Successive mutations in an antibody Fv designed against a four helix bundle protein

The target was a four helix bundle protein from Nostocales.

Target sequence: MSVPSNIAEGYGRVHKAEYVRFLQIALGSLRELDTQLIIAKEVGLANPELFTSVMNEVDEMQKIMVATLQKVQNN

Starting Fv, numbered sequentially along each chain: VH: EVQLVESGGGLVQPGGSLRLSCAASGFTLFIFFMNWVRQAPGKGLEWVGFIINVLNSSTTEYSTSVKGRFTISRDNSKNTLYLQMNSLRAEDTAVYYCARLGDVLGPAFWGQGTLVTVSS VL: DIQMTQSPSSLSASVGDRVTITCRASSSVALLHWYQQKPGKAPKLLIYDASSLASGVPSRFSGSGSGTDYTLTISSLQPEDFATYYCQQSDAILSTFGQGTKLEIK

Predicted starting complex, target first:
């Protein structure tokens, strides 16, 4: 069953808004993890080298999330 | 360096259950978006679902064809992704791939897949 | 769900030909990707975000489009380009693939 073009665009806008909210929540969580890793490293909870690889990966994923969010929000 | 290896496929009866594994190496699995994608024999690709970690918990979403029957999870100590498949049907017969986002916005790293056959 | 419809479903072409495959979304999308899959192999990312070339992909591949209409172009078909091509939208929670376009070398 086909839908009219303007209804189909409405479905896309609803899915896009839900996706943006999801991405914003995920990005916030990654930023909080990054802060926790920085604090843990600064207070000496473990060998600093153990944090480096994970912190670099968190940074990579944050950049991907920011880029994705910008694309989706700006169309 | 990034590698994904699926396992756990096999023959299962309709209504049965099966758990697939995706062992990850070369990266820390819980940091990245992970996807399951399947392909029925001779057919096209079908997205199954994803998992992403939101601090201390995981968020998952599923295609309408599997929602309520399939569950994506992970074991961080084993760096392994799972797909729990319940109430299996003949149309679930497929090669199942796990995939990770690359430096880009789409799945760039894929395993070689594991075959699930749902048949009497 | 956003449905992705590819055209054509299959085509035959000769080495050296320019080949164009289209992908239409049922509603506007911002994040569209192209994959190549050879028989018995996992899919390979070719183009991400409509037009950006994935690492290691030959420059004869290009992508264009926006909104609902997207195109994958192979400027000079090579024998190794025999494959099935898929588009995928990933800017909605429920990601979807096109049904595929099988490219046969004549």
């Amino acid at each position: 069953m086909s839908v009219p073009s303007n209804i189909a665009e409405g479905y896309g806008r609803v899915h896009k808004a839900e996706y943006v909210r999801f991405l914003q929540i995920a990005l916030g969580s990654l930023r909080e993890l990054d802060t926790q890793l920085i604090i843990a490293k600064e207070v000496g909870l473990a060998n600093p080298e153990l944090f480096t690889s994970v912190m670099n990966e968190v940074d990579e994923m944050q950049k991907i999330m920011v880029a994705t969010l910008q694309k989706v929000q700006n169309n | 360096e990034v590698q994904l290896v699926e396992s756990g496929g096999g023959l299962v009866q309709p209504g049965g259950s099966l758990r697939l594994s995706c062992a990850a190496s070369g990266f820390t699995l819980f940091i990245f978006f992970m996807n399951w994608v399947r392909q029925a024999p001779g057919k096209g690709l079908e997205w199954v679902g994803f998992i992403i970690n939101v601090l201390n918990s995981s968020t998952t979403e599923y295609s309408t064809s599997v929602k309520g029957r399939f569950t994506i999870s992970r074991d961080n100590s084993k760096n392994t992704l799972y797909l729990q498949m319940n109430s299996l049907r003949a149309e679930d017969t497929a090669v199942y791939y796990c995939a990770r986002l690359g430096d880009v916005l789409g799945p760039a790293f894929w395993g070689q897949g594991t075959l699930v056959t749902v048949s009497s | 769900d956003i449905q992705m419809t590819q055209s054509p479903s299959s085509l035959s072409a000769s080495v050296g030909d320019r080949v164009t495959i289209t992908c239409r979304a049922s509603s506007s999308v911002a994040l569209l990707h192209w994959y190549q899959q050879k028989p018995g192999k996992a899919p390979k990312l070719l183009i991400y975000d409509a037009s950006s070339l994935a690492s290691g992909v030959p420059s004869r591949f290009s992508g264009s489009g926006s909104g609902t209409d997207y195109t994958l172009t192979i400027s000079s078909l090579q024998p190794e380009d025999f494959a099935t091509y898929y588009c995928q939208q990933s800017d909605a929670i429920l990601s979807t693939f096109g049904q595929g376009t099988k490219l046969e070398i004549k």

All structures and effects described here were computed by modelling, not measured.

The first trial combined heavy-chain I52F with light-chain D91Y. Ile52 had rested on target Phe22, while Asp91 only grazed target Lys16, Tyr19 and Val72. Computed binding went up, and the variant became the incumbent. Phe52 extended to target Ala26 and Leu30, while Tyr91 lay against target Val72 and Asn75, hydrogen bonding to the latter's backbone. Both rings probably covered surface that the smaller residues had missed.

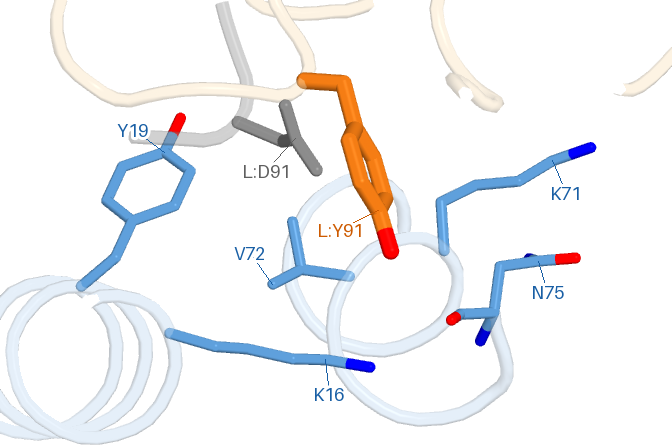
Light-chain D91Y beside target Val72 and Asn75, with the old side chain gray, the new one orange and target residues blue. Only one of the repeated predictions is pictured each time, with dashes for its possible hydrogen bonds; a bond that most other predictions lack is treated as absent in the text.

The second trial made light-chain Y91W and A92Q, replacing the new tyrosine and an alanine that brushed target Tyr19. The pair was predicted to diminish binding and was discarded. Trp91 still met target Val72 and Asn75, and Gln92 reached target His15, but the hydrogen bond to Asn75 disappeared. Losing the tyrosine hydroxyl may have contributed.

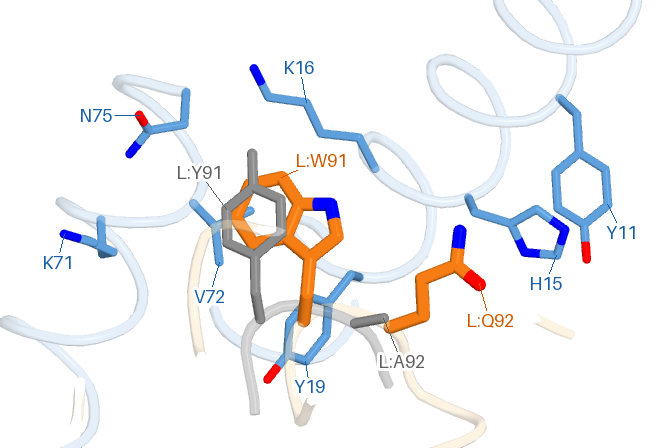
Light-chain Y91W and A92Q near target His15, Val72 and Asn75.

The third trial introduced heavy-chain V104Y and light-chain I93L. Val104 had scarcely reached target Ile64 and Thr68, and Ile93 lay on target Tyr19. Computed binding rose sharply, making this the incumbent. Tyr104 spread across target Ala67, Thr68 and Lys71, and Leu93 added target Phe22. Better reach at either site could explain the gain, since a ring can cover a helix turn and leucine branches farther out than isoleucine.

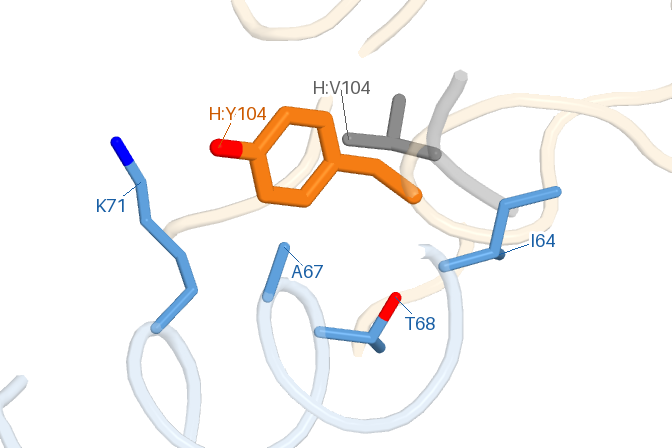
Heavy-chain V104Y against target Ala67, Thr68 and Lys71.

In the fourth trial, heavy-chain T28P replaced a threonine hydrogen bonded to target Glu57, and light-chain L93F replaced the leucine on target Tyr19 and Phe22. A large drop in computed binding left the incumbent in place. Phe93 added target Glu18, but Pro28, with neither a hydroxyl nor a backbone NH, could only lean on Glu57. Heavy-chain Arg100 also lost its salt bridge to target Glu60, suggesting that this acidic patch needed polar partners.

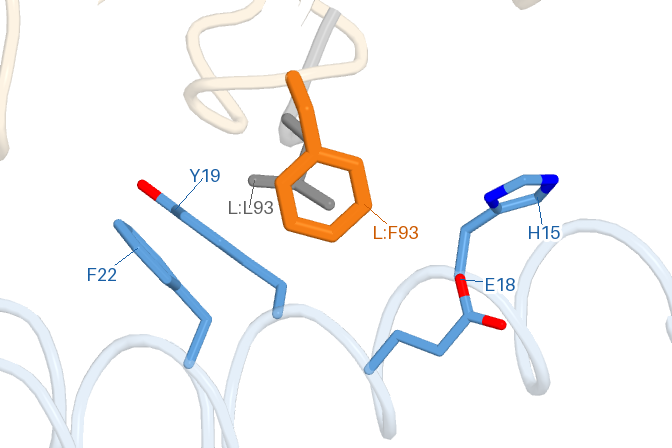
Light-chain L93F near target Glu18, Tyr19 and Phe22.

The fifth trial paired heavy-chain G102A, at a glycine just touching target Ile64, with light-chain L31F, at a leucine against target Lys71. These were predicted to diminish binding greatly and were dropped. The Fv shifted, with Phe31 meeting target Thr68 and Lys71 and Ala102 holding no lasting contact. Added bulk may have crowded the helix, or the loop may have needed glycine's flexibility.

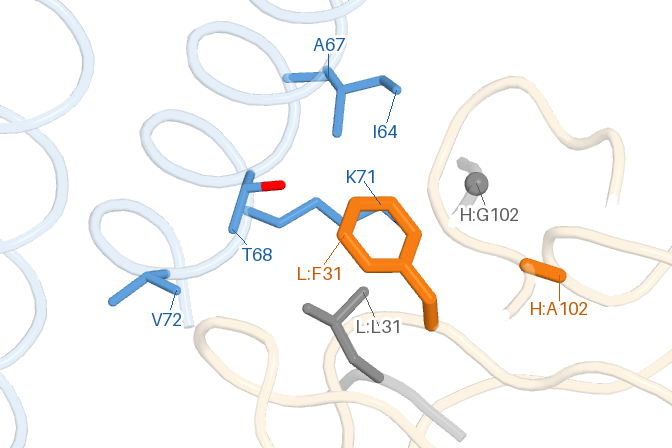
Light-chain L31F and heavy-chain G102A near target Ile64, Thr68 and Lys71.

Heavy-chain F50Q and light-chain D49N formed the sixth trial. Phe50 had lain against target Phe22, and Asp49 formed a salt bridge with target Lys71. Computed binding fell steeply, so neither was kept. The Fv moved, and neither amide engaged the target consistently, plausibly because glutamine could not replace an aromatic face, nor asparagine a negative charge.

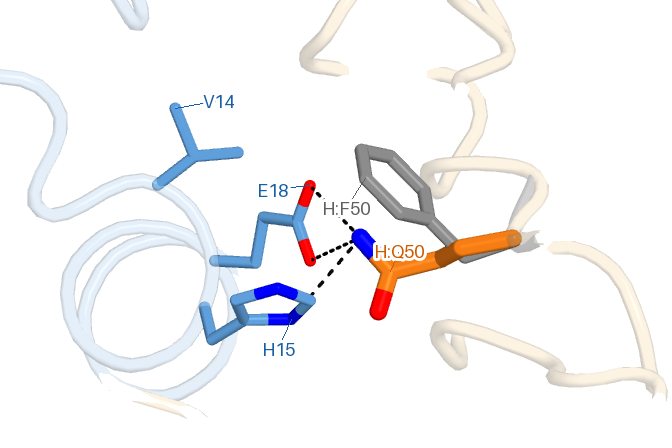
Heavy-chain F50Q near target Val14, His15 and Glu18, with the old binder laid onto the new pose.

The seventh trial made heavy-chain F52I and T59V, where Phe52 now touched target Ala26 and Leu30, and Thr59 touched target Phe22. Computed binding was essentially unchanged, and the incumbent stayed. Ile52 contacted target Phe22 and Ala26, while Val59 retained Phe22. Unless the mutations offset each other, neither the ring nor the hydroxyl was essential here.

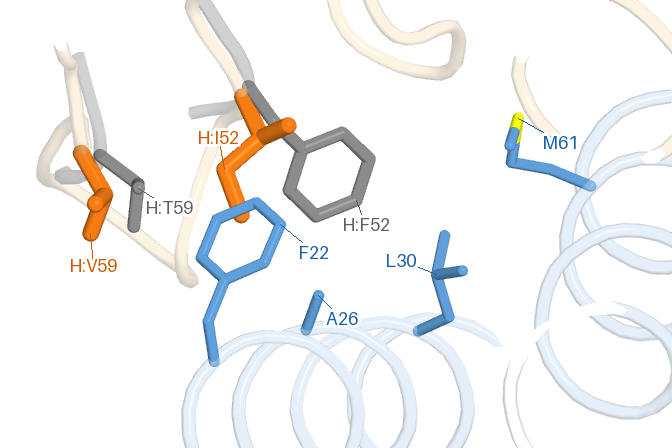
Heavy-chain F52I and T59V near target Phe22, Ala26 and Leu30.

The eighth trial tested heavy-chain F32N and light-chain L31T. Phe32 had spanned target Glu57, Glu60 and Met61, and Leu31 adjoined target Lys71. Computed binding went down, and the variant was set aside. Both replacements only skimmed the target, and the salt bridge from heavy-chain Arg100 to target Glu60 vanished. Short polar side chains probably covered too little of methionine and the carbon stems of the charged residues.

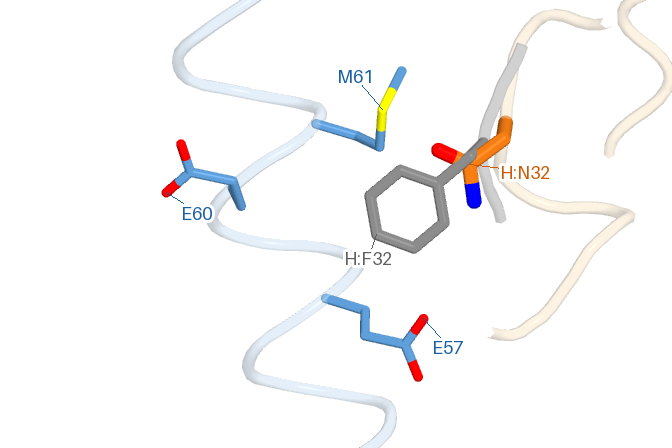
Heavy-chain F32N beside target Glu57, Glu60 and Met61.

The ninth trial made heavy-chain F33I and Y104R. Phe33 had contacted target Phe22, Ala26, Met61 and Met65, while Tyr104 covered target Ala67, Thr68 and Lys71. The combination was predicted to diminish binding severely and was rejected. No reliable binding arrangement emerged, leaving no contacts to interpret, although arginine beside target Lys71 could have caused repulsion.

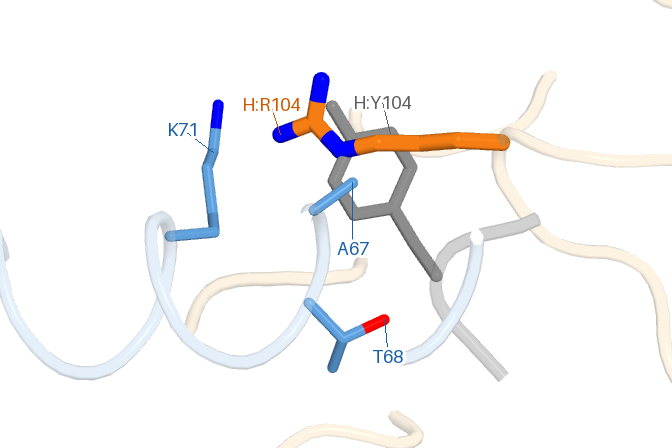
Heavy-chain Y104R near target Ala67, Thr68 and Lys71, with the variant laid onto the earlier design's pose.

The tenth trial combined heavy-chain F32I and light-chain D49Y, replacing the ring on target Glu57, Glu60 and Met61 and the charge paired with target Lys71. Computed binding went down a long way, and the incumbent remained. Ile32 found no stable partner. Tyr49 hydrogen bonded to target Thr68 and lay along Lys71, which apparently did not compensate for the lost ring and salt bridge.

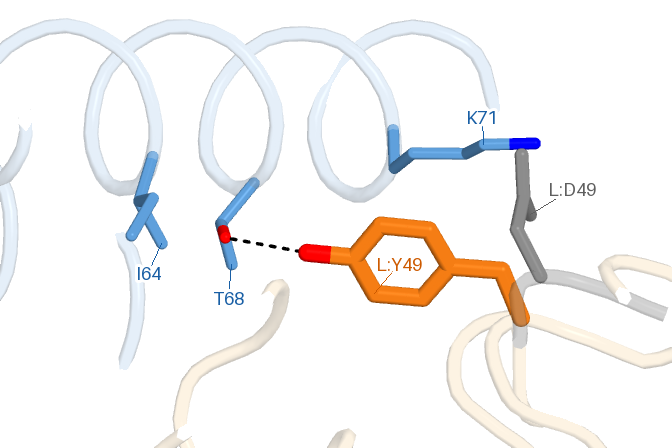
Light-chain D49Y beside target Thr68 and Lys71.

In the eleventh trial, heavy-chain Y104F altered the ring on target Ala67, Thr68 and Lys71, and light-chain S90T altered a residue with a backbone hydrogen bond to target Tyr19. Predicted binding held about level, and neither was adopted. Both replacements preserved those contacts, suggesting that the hydroxyl of Tyr104 mattered little.

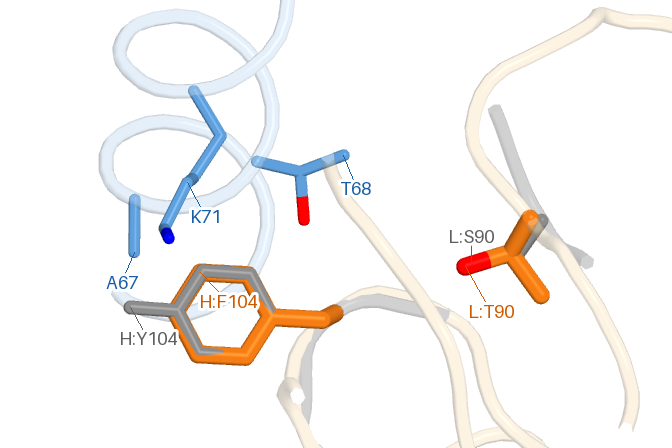
Heavy-chain Y104F and light-chain S90T, with target Ala67, Thr68 and Lys71.

Heavy-chain L55Y and L105S came together in the twelfth trial. Leu55 had met target Glu32, Leu33 and Gln36, and Leu105 met target Thr68. Computed binding plunged, so both leucines stayed. The complex could not be modelled with confidence, and the cause remained uncertain. Tyrosine may have been too bulky, or serine too small and polar.

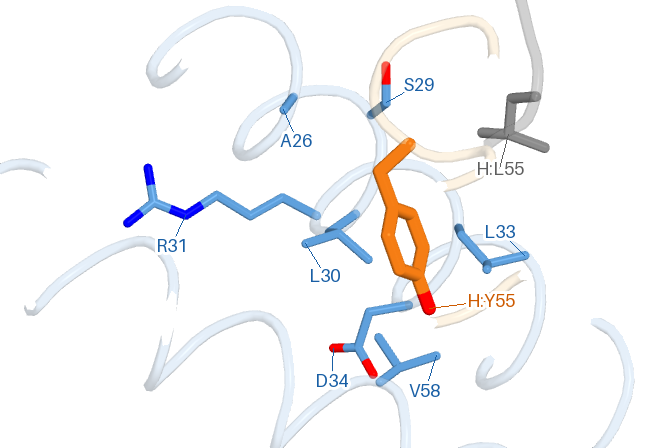
Heavy-chain L55Y near target Ser29, Leu30 and Leu33, with the variant laid onto the earlier design's pose.

The thirteenth trial introduced heavy-chain F33V and light-chain A92T. Phe33 had lain among target Phe22, Ala26, Met61 and Met65, while Ala92 brushed target Tyr19. The pair was predicted to boost binding and became the incumbent. Val33 kept only Met61 and Thr92 stayed peripheral, but heavy-chain Phe52 gained target Phe22 and Met65, and heavy-chain Val54 regained a backbone hydrogen bond to target Ser29. The smaller residue may have let the neighbouring loop settle closer.

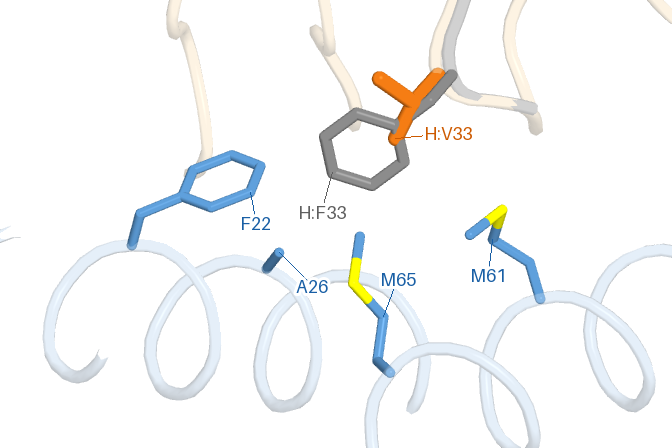
Heavy-chain F33V among target Phe22, Ala26, Met61 and Met65.

The fourteenth trial made heavy-chain I31Y and V33L, where Ile31 had touched target Glu57 and Val58, and Val33 touched target Met61. Computed binding dropped heavily, and both were discarded. The Fv was displaced, and neither new residue kept a regular contact. Tyrosine may have been too large, or leucine the wrong shape; size alone was a poor explanation at position 33, which had accommodated phenylalanine.

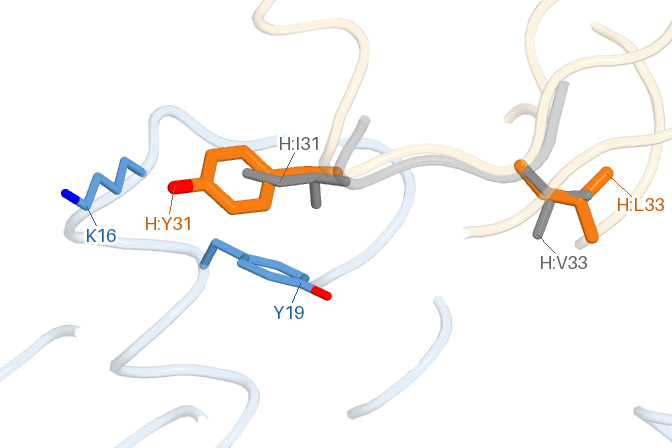
Heavy-chain I31Y and V33L with target Lys16 and Tyr19, the old binder laid onto the new pose.

The fifteenth trial paired heavy-chain G102F, at the glycine grazing target Ile64, with light-chain L93A, at the leucine on target Glu18, Tyr19 and Phe22. They were predicted to diminish binding markedly and were not retained. The Fv repositioned, and both sites lost touch with the target. As with G102A, heavy-chain Leu105 left target Thr68, hinting that the loop needed glycine, although alanine also removed hydrophobic cover at position 93.

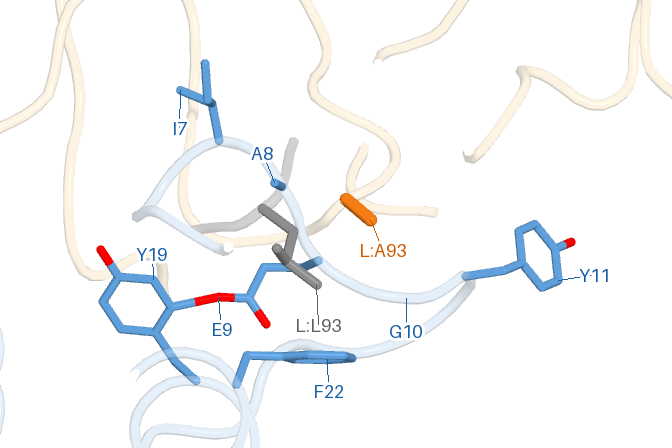
Light-chain L93A near target Tyr11, Tyr19 and Phe22.

The sixteenth trial tested heavy-chain L55I and light-chain D49Y. Leu55 had spanned target Ser29, Glu32, Leu33 and Gln36, and Asp49 paired with target Lys71. The incumbent stood, as computed binding went down substantially. Ile55 retained only Leu33, and Tyr49 again traded the salt bridge for contact with Lys71 and a hydrogen bond to target Thr68. Both leucine's shape and aspartate's charge may have mattered.

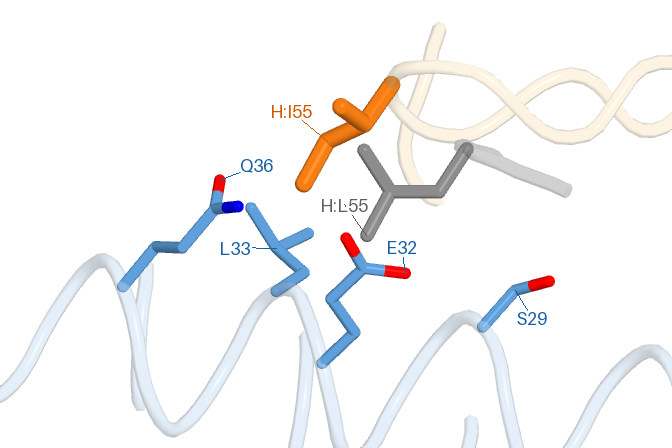
Heavy-chain L55I beside target Ser29, Glu32, Leu33 and Gln36.

The seventeenth trial combined heavy-chain F50Q with light-chain L31Y, replacing the ring on target Phe22 and the leucine on target Lys71. Computed binding fell greatly, and the variant was rejected. No dependable complex was obtained, so contacts offered no explanation, though F50Q and a ring at light-chain position 31 had each accompanied large losses before.

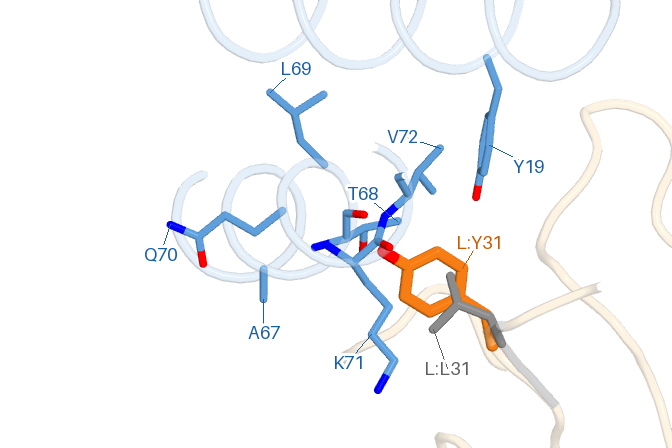
Light-chain L31Y near target Thr68, Lys71 and Val72, with the variant laid onto the earlier design's pose.

The best design was therefore that of the thirteenth trial, carrying heavy-chain F33V, I52F and V104Y and light-chain D91Y, A92T and I93L. Its interface was confidently modelled, and its predicted binding far exceeded that of the starting Fv.

Final Fv: VH: EVQLVESGGGLVQPGGSLRLSCAASGFTLFIFVMNWVRQAPGKGLEWVGFIFNVLNSSTTEYSTSVKGRFTISRDNSKNTLYLQMNSLRAEDTAVYYCARLGDYLGPAFWGQGTLVTVSS VL: DIQMTQSPSSLSASVGDRVTITCRASSSVALLHWYQQKPGKAPKLLIYDASSLASGVPSRFSGSGSGTDYTLTISSLQPEDFATYYCQQSYTLLSTFGQGTKLEIK

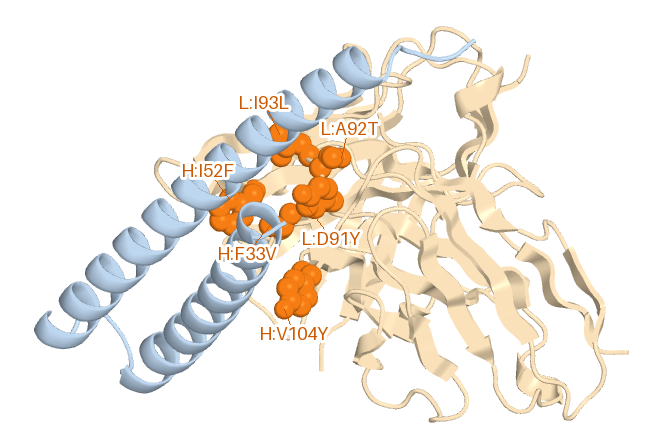
The whole final complex, with the target pale blue, the binder pale orange and side chains differing from the start as orange spheres.

The predictions favored broad hydrophobic cover of the target's helices, though paired mutations left individual contributions uncertain. Around target Tyr19, Phe22 and Met61, they favored phenylalanine at heavy-chain 32 and 50, leucine at light-chain 93, and a compact valine at heavy-chain 33 beside Phe52. Heavy-chain Leu55 suited the surface around target Leu33. Along target Ala67 to Asn75, they favored tyrosine or phenylalanine at heavy-chain 104, tyrosine at light-chain 91, and leucine at light-chain 31 and heavy-chain 105.

They also favored complementary polar partners: heavy-chain Thr28 for target Glu57, heavy-chain Arg100 for target Glu60, and light-chain Asp49 for target Lys71. The changes to avoid, on this computed evidence, were removing those interactions, replacing heavy-chain Gly102, putting rings at position 31 of either chain, and exchanging well-seated hydrophobic residues for smaller polar ones.